# A nanobody against a Methylophaga PilZ domain

The surface this nanobody covers on the PilZ domain-containing protein from Methylophaga is built partly from strands and partly from loops. It mixes aliphatic and aromatic side chains with small polar ones, and it takes in a highly charged stretch near the N terminus.

Target sequence: MTGQDYEEKRDFFRMRVNGPVNIKRQDQAEFFHAEGLDLSASGLSLISDETVIEGEILQISIKSHNPELADFVAEAEVVRVQPLDEHPGKFNISVKFTTIY

Starting nanobody: DVQLVESGGGLVQAGGSLRLSCAASGFTFSKSNMYWGRQAPGKGREWVSGIAFVLEIIAYASSVKGRFTISRDNAKNTLYLQMNNLKPEDTALYYCAREAPGGFGGIWIDIDHWGQGTQVTVSS

In silico complex, binder last:
């Protein structure tokens, strides 16, 4: 059983944040909110009402609901921004982590 | 250098419990996403559960949700799977897996290492 079997099954098994993600652009003091979607070891996809620019470095934080774990805080590079055809004004944003705190 | 060594498998009656362990070495365990997969005889490998290093976010396959609990101990470099209310269809070789640390953002889970597996056999 090979890696191909796992690629075909990936659509049914996903690591999901399923919660709010706070995002800050480097040149702004204010955070905006996005909804976390897929998560991997190297990055995260998001749904947002605000857009960003490919190559931009963002600060990302996700609040921990487990009192024994710190909040997740990272810097990430925007690798893709795609408008959602069925939801005008929303964007699917993919980022890769560059620094994890 | 990466090693994943599973243990804790065995023969158990339906309704019983087992706890699997996966001892990890050769990489930074605390910054790795870790998974359990399984393979029954004559079938393809399937996902069981995963736990991310990000906030220890957890996912389960629908067939095991509510019965199995994945956990990790970063101080011991060990991944666990607590399996309760076991059923004969849970009979399989159970594998520990590490997601490859390098990749592009956000979407594809790519496993670069699997353990040798530990056998779980559930009798009716």
């Amino acid at each position: 059983m090979t890696g191909q079997d796992y690629e075909e099954k990936r659509d049914f098994f996903r690591m999901r944040v399923n919660g709010p993600v706070n995002i800050k652009r480097q040149d702004q003091a204010e955070f905006f909110h996005a909804e976390g979607l897929d998560l991997s070891a190297s990055g995260l996809s998001l749904i947002s009402d605000e857009t960003v620019i490919e190559g931009e470095i963002l600060q990302i934080s996700i609040k921990s609901h487990n009192p024994e774990l710190a909040d997740f805080v990272a810097e990430a590079e925007v690798v893709r921004v795609q408008p959602l055809d069925e939801h005008p004004g929303k964007f699917n944003i993919s980022v890769k982590f560059t620094t994890i705190y | 250098d990466v090693q994943l060594v599973e243990s804790g498998g065995g023969l158990v009656q339906a309704g019983g419990s087992l706890r699997l362990s996966c001892a990890a070495s050769g990489f930074t365990f605390s910054k790795s996403n870790m998974y359990w997969g399984r393979q029954a005889p004559g079938k393809g490998r399937e996902w069981v559960s995963g736990i991310a290093f990000v906030l220890e976010i957890i996912a389960y396959a629908s067939s095991v949700k509510g019965r199995f609990t994945i956990s990790r101990d970063n101080a011991k470099n060990t991944l666990y799977l607590q399996m309760n209310n076991l059923k004969p269809e849970d009979t399989a070789l159970y594998y520990c897996a590490r997601e490859a640390p390098g990749g592009f953002g956000g979407i594809w889970i790519d496993i670069d290492h699997w353990g040798q597996g530990t056998q779980v056999t559930v009798s009716s």

Numbering runs sequentially along each chain and follows no antibody scheme. All structures here are computed, and each outcome reflects a prediction about the interface, not a measured affinity.

In the starting model, the binder's CDR2 lies against target Val17, Leu39, Ile62 and Phe72. CDR1 and nearby framework cover target Phe13 and Met15, while Glu99 of CDR3 hydrogen-bonds to the backbone of target Ala41. Each trial makes a mutation in the parent sequence, meaning the best design so far, and is judged against it.

## CDR1 over target Phe13, Met15 and Ala41

The first trial is Y35I, and predicted affinity is lower. In the parent sequence, Tyr35 of CDR1 rests against target Phe13 and Met15, both good partners for an aromatic ring. Isoleucine is also hydrophobic, but it is shorter and has no flat face, so it probably covers them less well. The variant cannot be placed reliably on the target, which leaves its own contacts unknown.

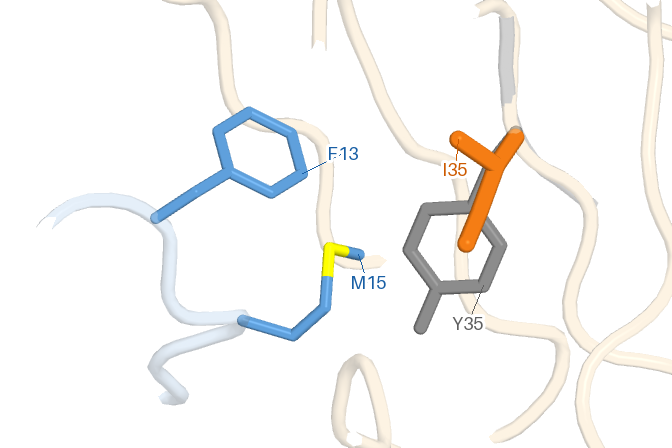
Y35I laid onto the parent's pose near target Phe13 and Met15, with the old side chain in gray, the new one in orange and target residues in blue. These views use one predicted model apiece and draw its polar contacts as dashes; the text counts only contacts that most of the models share.

N33H, in the same loop, comes out behind in the prediction. The binder's Asn33 sits against target Ala41, whose small side chain allows a close approach. An imidazole ring may be too bulky for that spacing, although the modelled complex is too uncertain to show a clash.

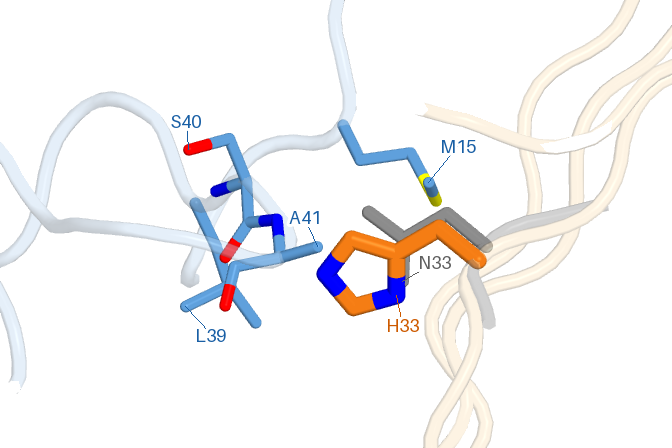
N33H with target Met15, Leu39, Ser40 and Ala41.

## CDR2 around target Phe72

Moving to CDR2, L55G is predicted to diminish binding. The binder's Leu55 lies among target Ile62, Ser64, Asp71 and Phe72, with the isoleucine and phenylalanine offering it nonpolar surface. Glycine removes the side chain and makes the loop more flexible, and either effect could explain why no well-defined complex emerges.

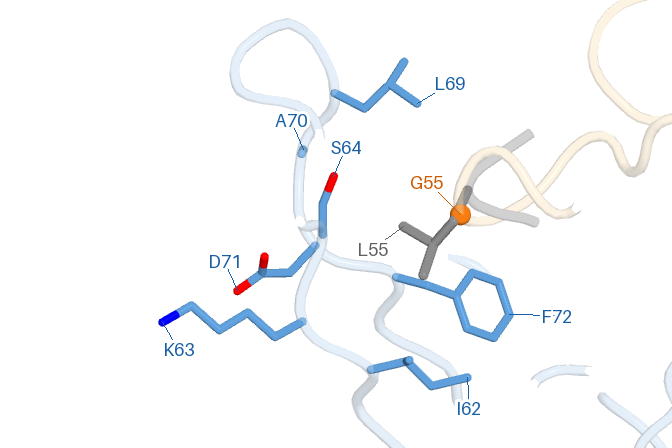
L55G laid onto the parent's pose, with target Ile62 to Ser64 and Leu69 to Phe72.

With L55F, predicted affinity is also lower. Phenylalanine keeps the hydrophobic character that leucine presents to target Ile62 and Phe72, yet the variant finds no dependable placement. Hydrophobicity alone is apparently insufficient, and a rigid ring may fit poorly where a branched chain sits comfortably.

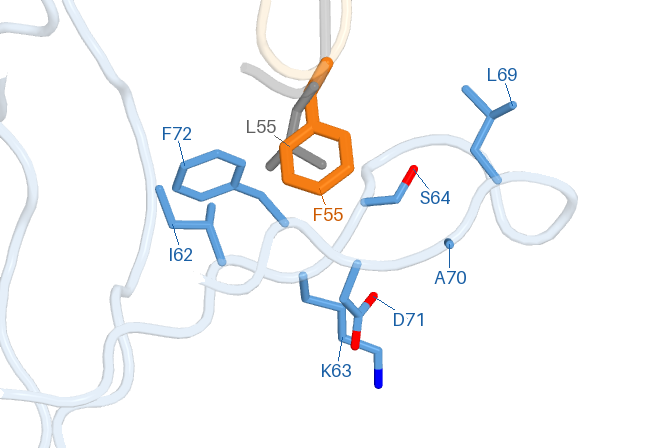
L55F among target residues including Ile62, Ser64, Asp71 and Phe72.

The next mutation, F53E, falls behind the parent sequence in the prediction. The binder's Phe53 leans on target Ala41 and Ile100, and neither side chain can compensate a charge. Glutamate would give up that aromatic packing and bring a carboxylate to a nonpolar spot. This is an inference from the parent's contacts, since the variant's position is unresolved.

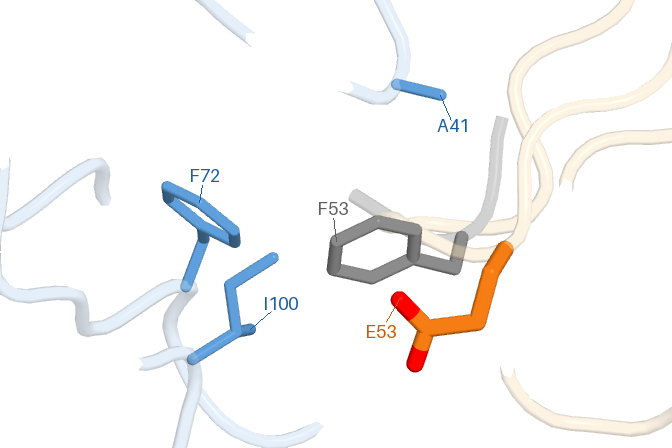
F53E with target Ala41, Phe72 and Ile100.

L55V lowers predicted affinity. Valine is aliphatic like leucine, but it is a carbon shorter and branches next to the backbone, so it may not reach across to target Ile62 and Phe72. There is no trustworthy pose to confirm this. Taken with glycine and phenylalanine, it suggests that binder position 55 is sensitive to both length and shape.

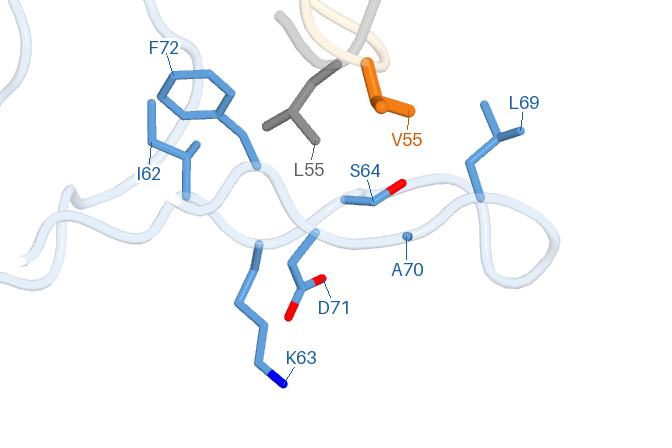
L55V beside target Ile62 to Ser64 and Leu69 to Phe72.

## The target's N-terminal loop

Y35H leaves predicted affinity about the same, and the mutation is not kept. Where the binder's Tyr35 covers target Phe13 and Met15, His35 only grazes Met15, and binder Ala59 also loses its contact with Phe13. Elsewhere, binder Val54 picks up target Phe97 and binder Ile109 picks up target Phe12, which may offset the losses. Because histidine is tolerated and isoleucine is not, a flat ring may be what matters at position 35.

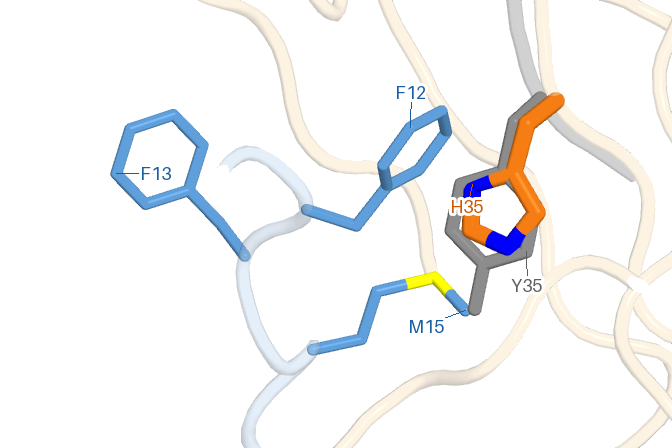
Y35H with target Phe12, Phe13 and Met15.

In CDR3, I107D is predicted to boost binding. The binder's Ile107 merely brushes target Asp38, whereas Asp107 forms a salt bridge with target Arg14. A hydrophobic side chain with little to do is thus exchanged for a charge with a complementary partner, the likeliest source of the gain. Binder Val54 also acquires a contact with target Phe97. I107D is carried forward in the parent sequence.

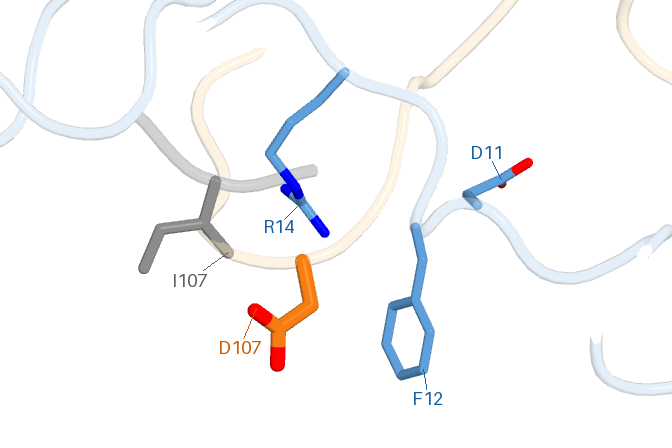
I107D with target Asp11, Phe12 and Arg14, the previous binder laid onto the new pose.

## CDR2 around target Leu39

V54R comes out far behind this new parent sequence in the prediction. The binder's Val54 nestles against target Leu39, Phe72 and Phe97, an entirely hydrophobic group. Arginine would need much more room there and would have to shed water from its charged end with no acid among those residues to pair with. That plausibly explains why the variant has no convincing docked arrangement.

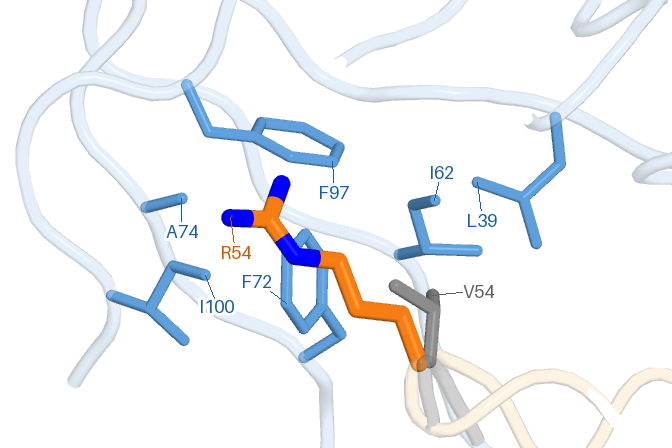
V54R laid onto the parent's pose, with target Leu39, Ile62, Phe72, Ala74, Phe97 and Ile100.

For I57M, predicted affinity is lower. The binder's Ile57 contacts target Val17 and Leu39, aliphatic residues that should in principle suit methionine too. The contacts therefore offer no clear explanation, and the variant's geometry is uncertain. One possibility is that the compact, β-branched isoleucine holds a shape that flexible methionine does not.

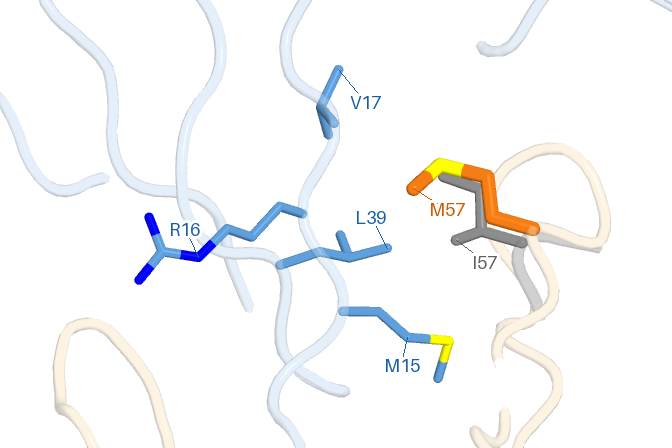
I57M with target Met15, Arg16, Val17 and Leu39.

## CDR3 at target Ser40 and Ser42

The trial of G103N gives a much higher predicted affinity. In the parent sequence, the backbone of binder Gly103 hydrogen-bonds to target Ser42. With asparagine, the backbone bonds to both Ser40 and Ser42 of the target and also pairs directly with the main chain of Ser42.

These added bonds come from the binder's backbone, so the asparagine side chain seems to act indirectly. It may limit the loop's flexibility while still allowing the turn conformations that glycine often adopts. G103N joins I107D in the parent sequence.

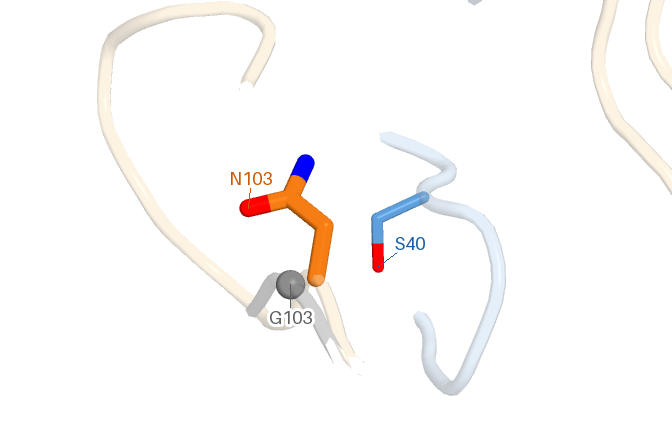
G103N beside target Ser40.

## Around target Phe97 and Ile100

V54D is predicted to diminish binding sharply. In the current parent sequence, binder Val54 touches target Leu39 and Phe72, while the aspartate variant cannot be positioned with any certainty. Aspartate is close to valine in size, so bulk is an unlikely cause. Since arginine also fares very poorly, the simplest reading is that this hydrophobic patch disfavors charge of either sign.

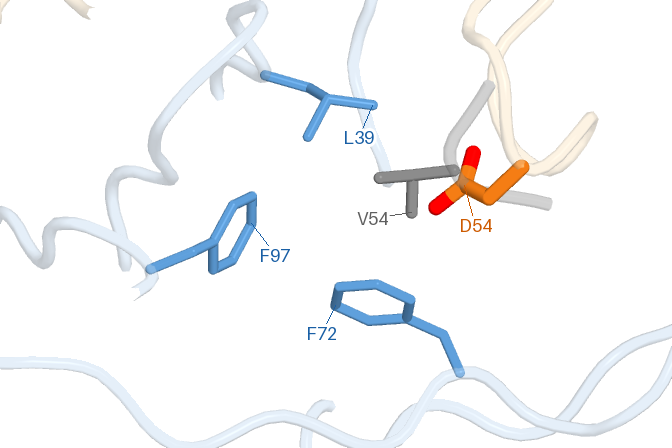
V54D laid onto the parent's pose, with target Leu39, Phe72 and Phe97.

K31R, in CDR1, comes out ahead in the prediction. The binder's Lys31 has no consistent partner on the target, but Arg31 lies against target Ile100 and hydrogen-bonds to its backbone. The charge is unchanged, so the benefit probably comes from the longer reach and broad hydrogen-bonding edge of the guanidinium group. Elsewhere, binder Trp108 gains a contact with target Glu7, and the backbone of binder Gly106 loses a hydrogen bond to target Arg14. The parent sequence now includes K31R.

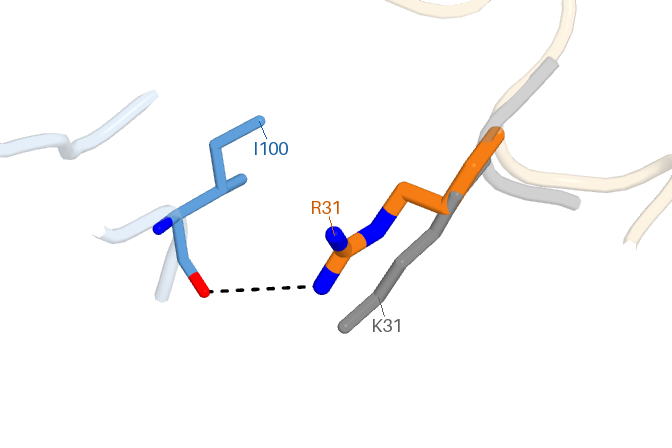
K31R beside target Ile100.

## The target loops bearing Leu69 and Phe13

With L55W, predicted affinity is much lower. The binder's Leu55 still sits among target Ile62, Ser64, Asp71 and Phe72, and the indole is probably too large for that space, though no reliable structure shows it. Smaller and larger replacements alike trail leucine, which points to a site closely matched to its shape.

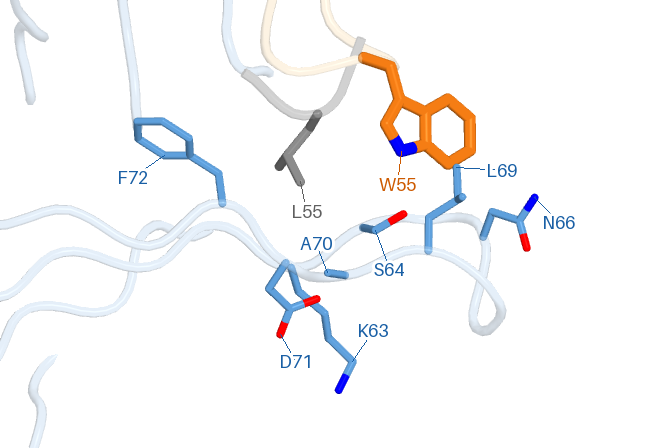
L55W with target Lys63, Ser64, Asn66 and Leu69 to Phe72.

I109V, in CDR3, comes out about level with the parent sequence in the prediction. The binder's Ile109 touches target Phe13, and the shorter valine makes no persistent contact. Meanwhile, binder Gly106 regains its backbone hydrogen bond to target Arg14, and binder Trp108 leaves target Glu7. Either the Phe13 contact contributes little or these shifts balance out. The parent sequence keeps isoleucine.

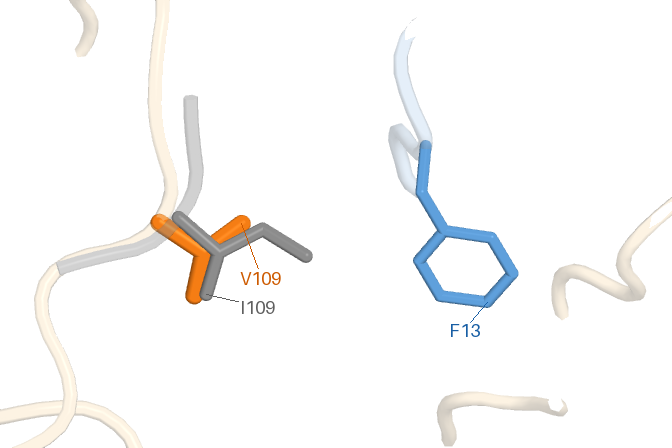
I109V beside target Phe13.

E56I, in CDR2, falls far behind in the prediction. The binder's Glu56 rests against target Leu69, which looks like a reasonable neighbour for isoleucine, so that contact does not explain the result, and the variant yields no credible pose. Glutamate may be useful because it can lay its methylenes on the leucine while keeping its charge in water, or β-branching may distort the loop. The mutation is not kept.

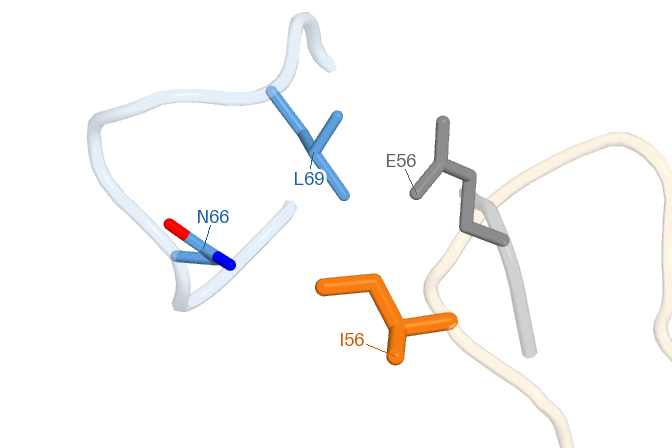
E56I with target Asn66 and Leu69.

## The interface as a whole

The best design in the series is K31R+G103N+I107D. Its predicted affinity is much higher than that of the starting nanobody, and its interface is modelled with confidence.

Its sequence: DVQLVESGGGLVQAGGSLRLSCAASGFTFSRSNMYWGRQAPGKGREWVSGIAFVLEIIAYASSVKGRFTISRDNAKNTLYLQMNNLKPEDTALYYCAREAPGNFGGDWIDIDHWGQGTQVTVSS

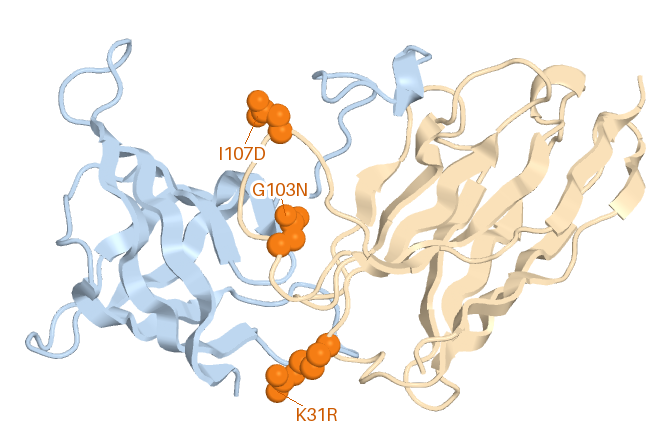
The whole complex, with the target in pale blue, the binder in pale orange and the side chains of K31R+G103N+I107D as orange spheres.

The predictions favor a binder with a closely fitted hydrophobic CDR2. That means Phe53 against target Ala41 and Ile100, a small nonpolar residue such as Val54 against Leu39, Phe72 and Phe97, Leu55 against Ile62 and Phe72, and Ile57 against Val17 and Leu39. Within that loop, glutamate is strongly preferred to isoleucine at position 56. In CDR1, they favor asparagine over histidine at 33, a ring at 35 near target Met15, and arginine at 31 to reach the backbone of target Ile100.

In CDR3, the favored features are polar: Asn103, with its backbone bonded to target Ser40 and Ser42, and Asp107 opposite target Arg14. Position 109 accepts either isoleucine or valine. The binder's Glu99 bonds to target Ala41, and its Phe104 lies across target Gly43, Val79 and Ser94 to Lys96, although no trial tests either position.

The changes to avoid, on these predictions, are a charge at binder position 54, an acid at 53, a smaller or larger side chain at 55, methionine at 57, and isoleucine at 35 or 56. Overall, they favor preserving the shape of the hydrophobic core and surrounding it with polar groups that each have a specific partner on the target.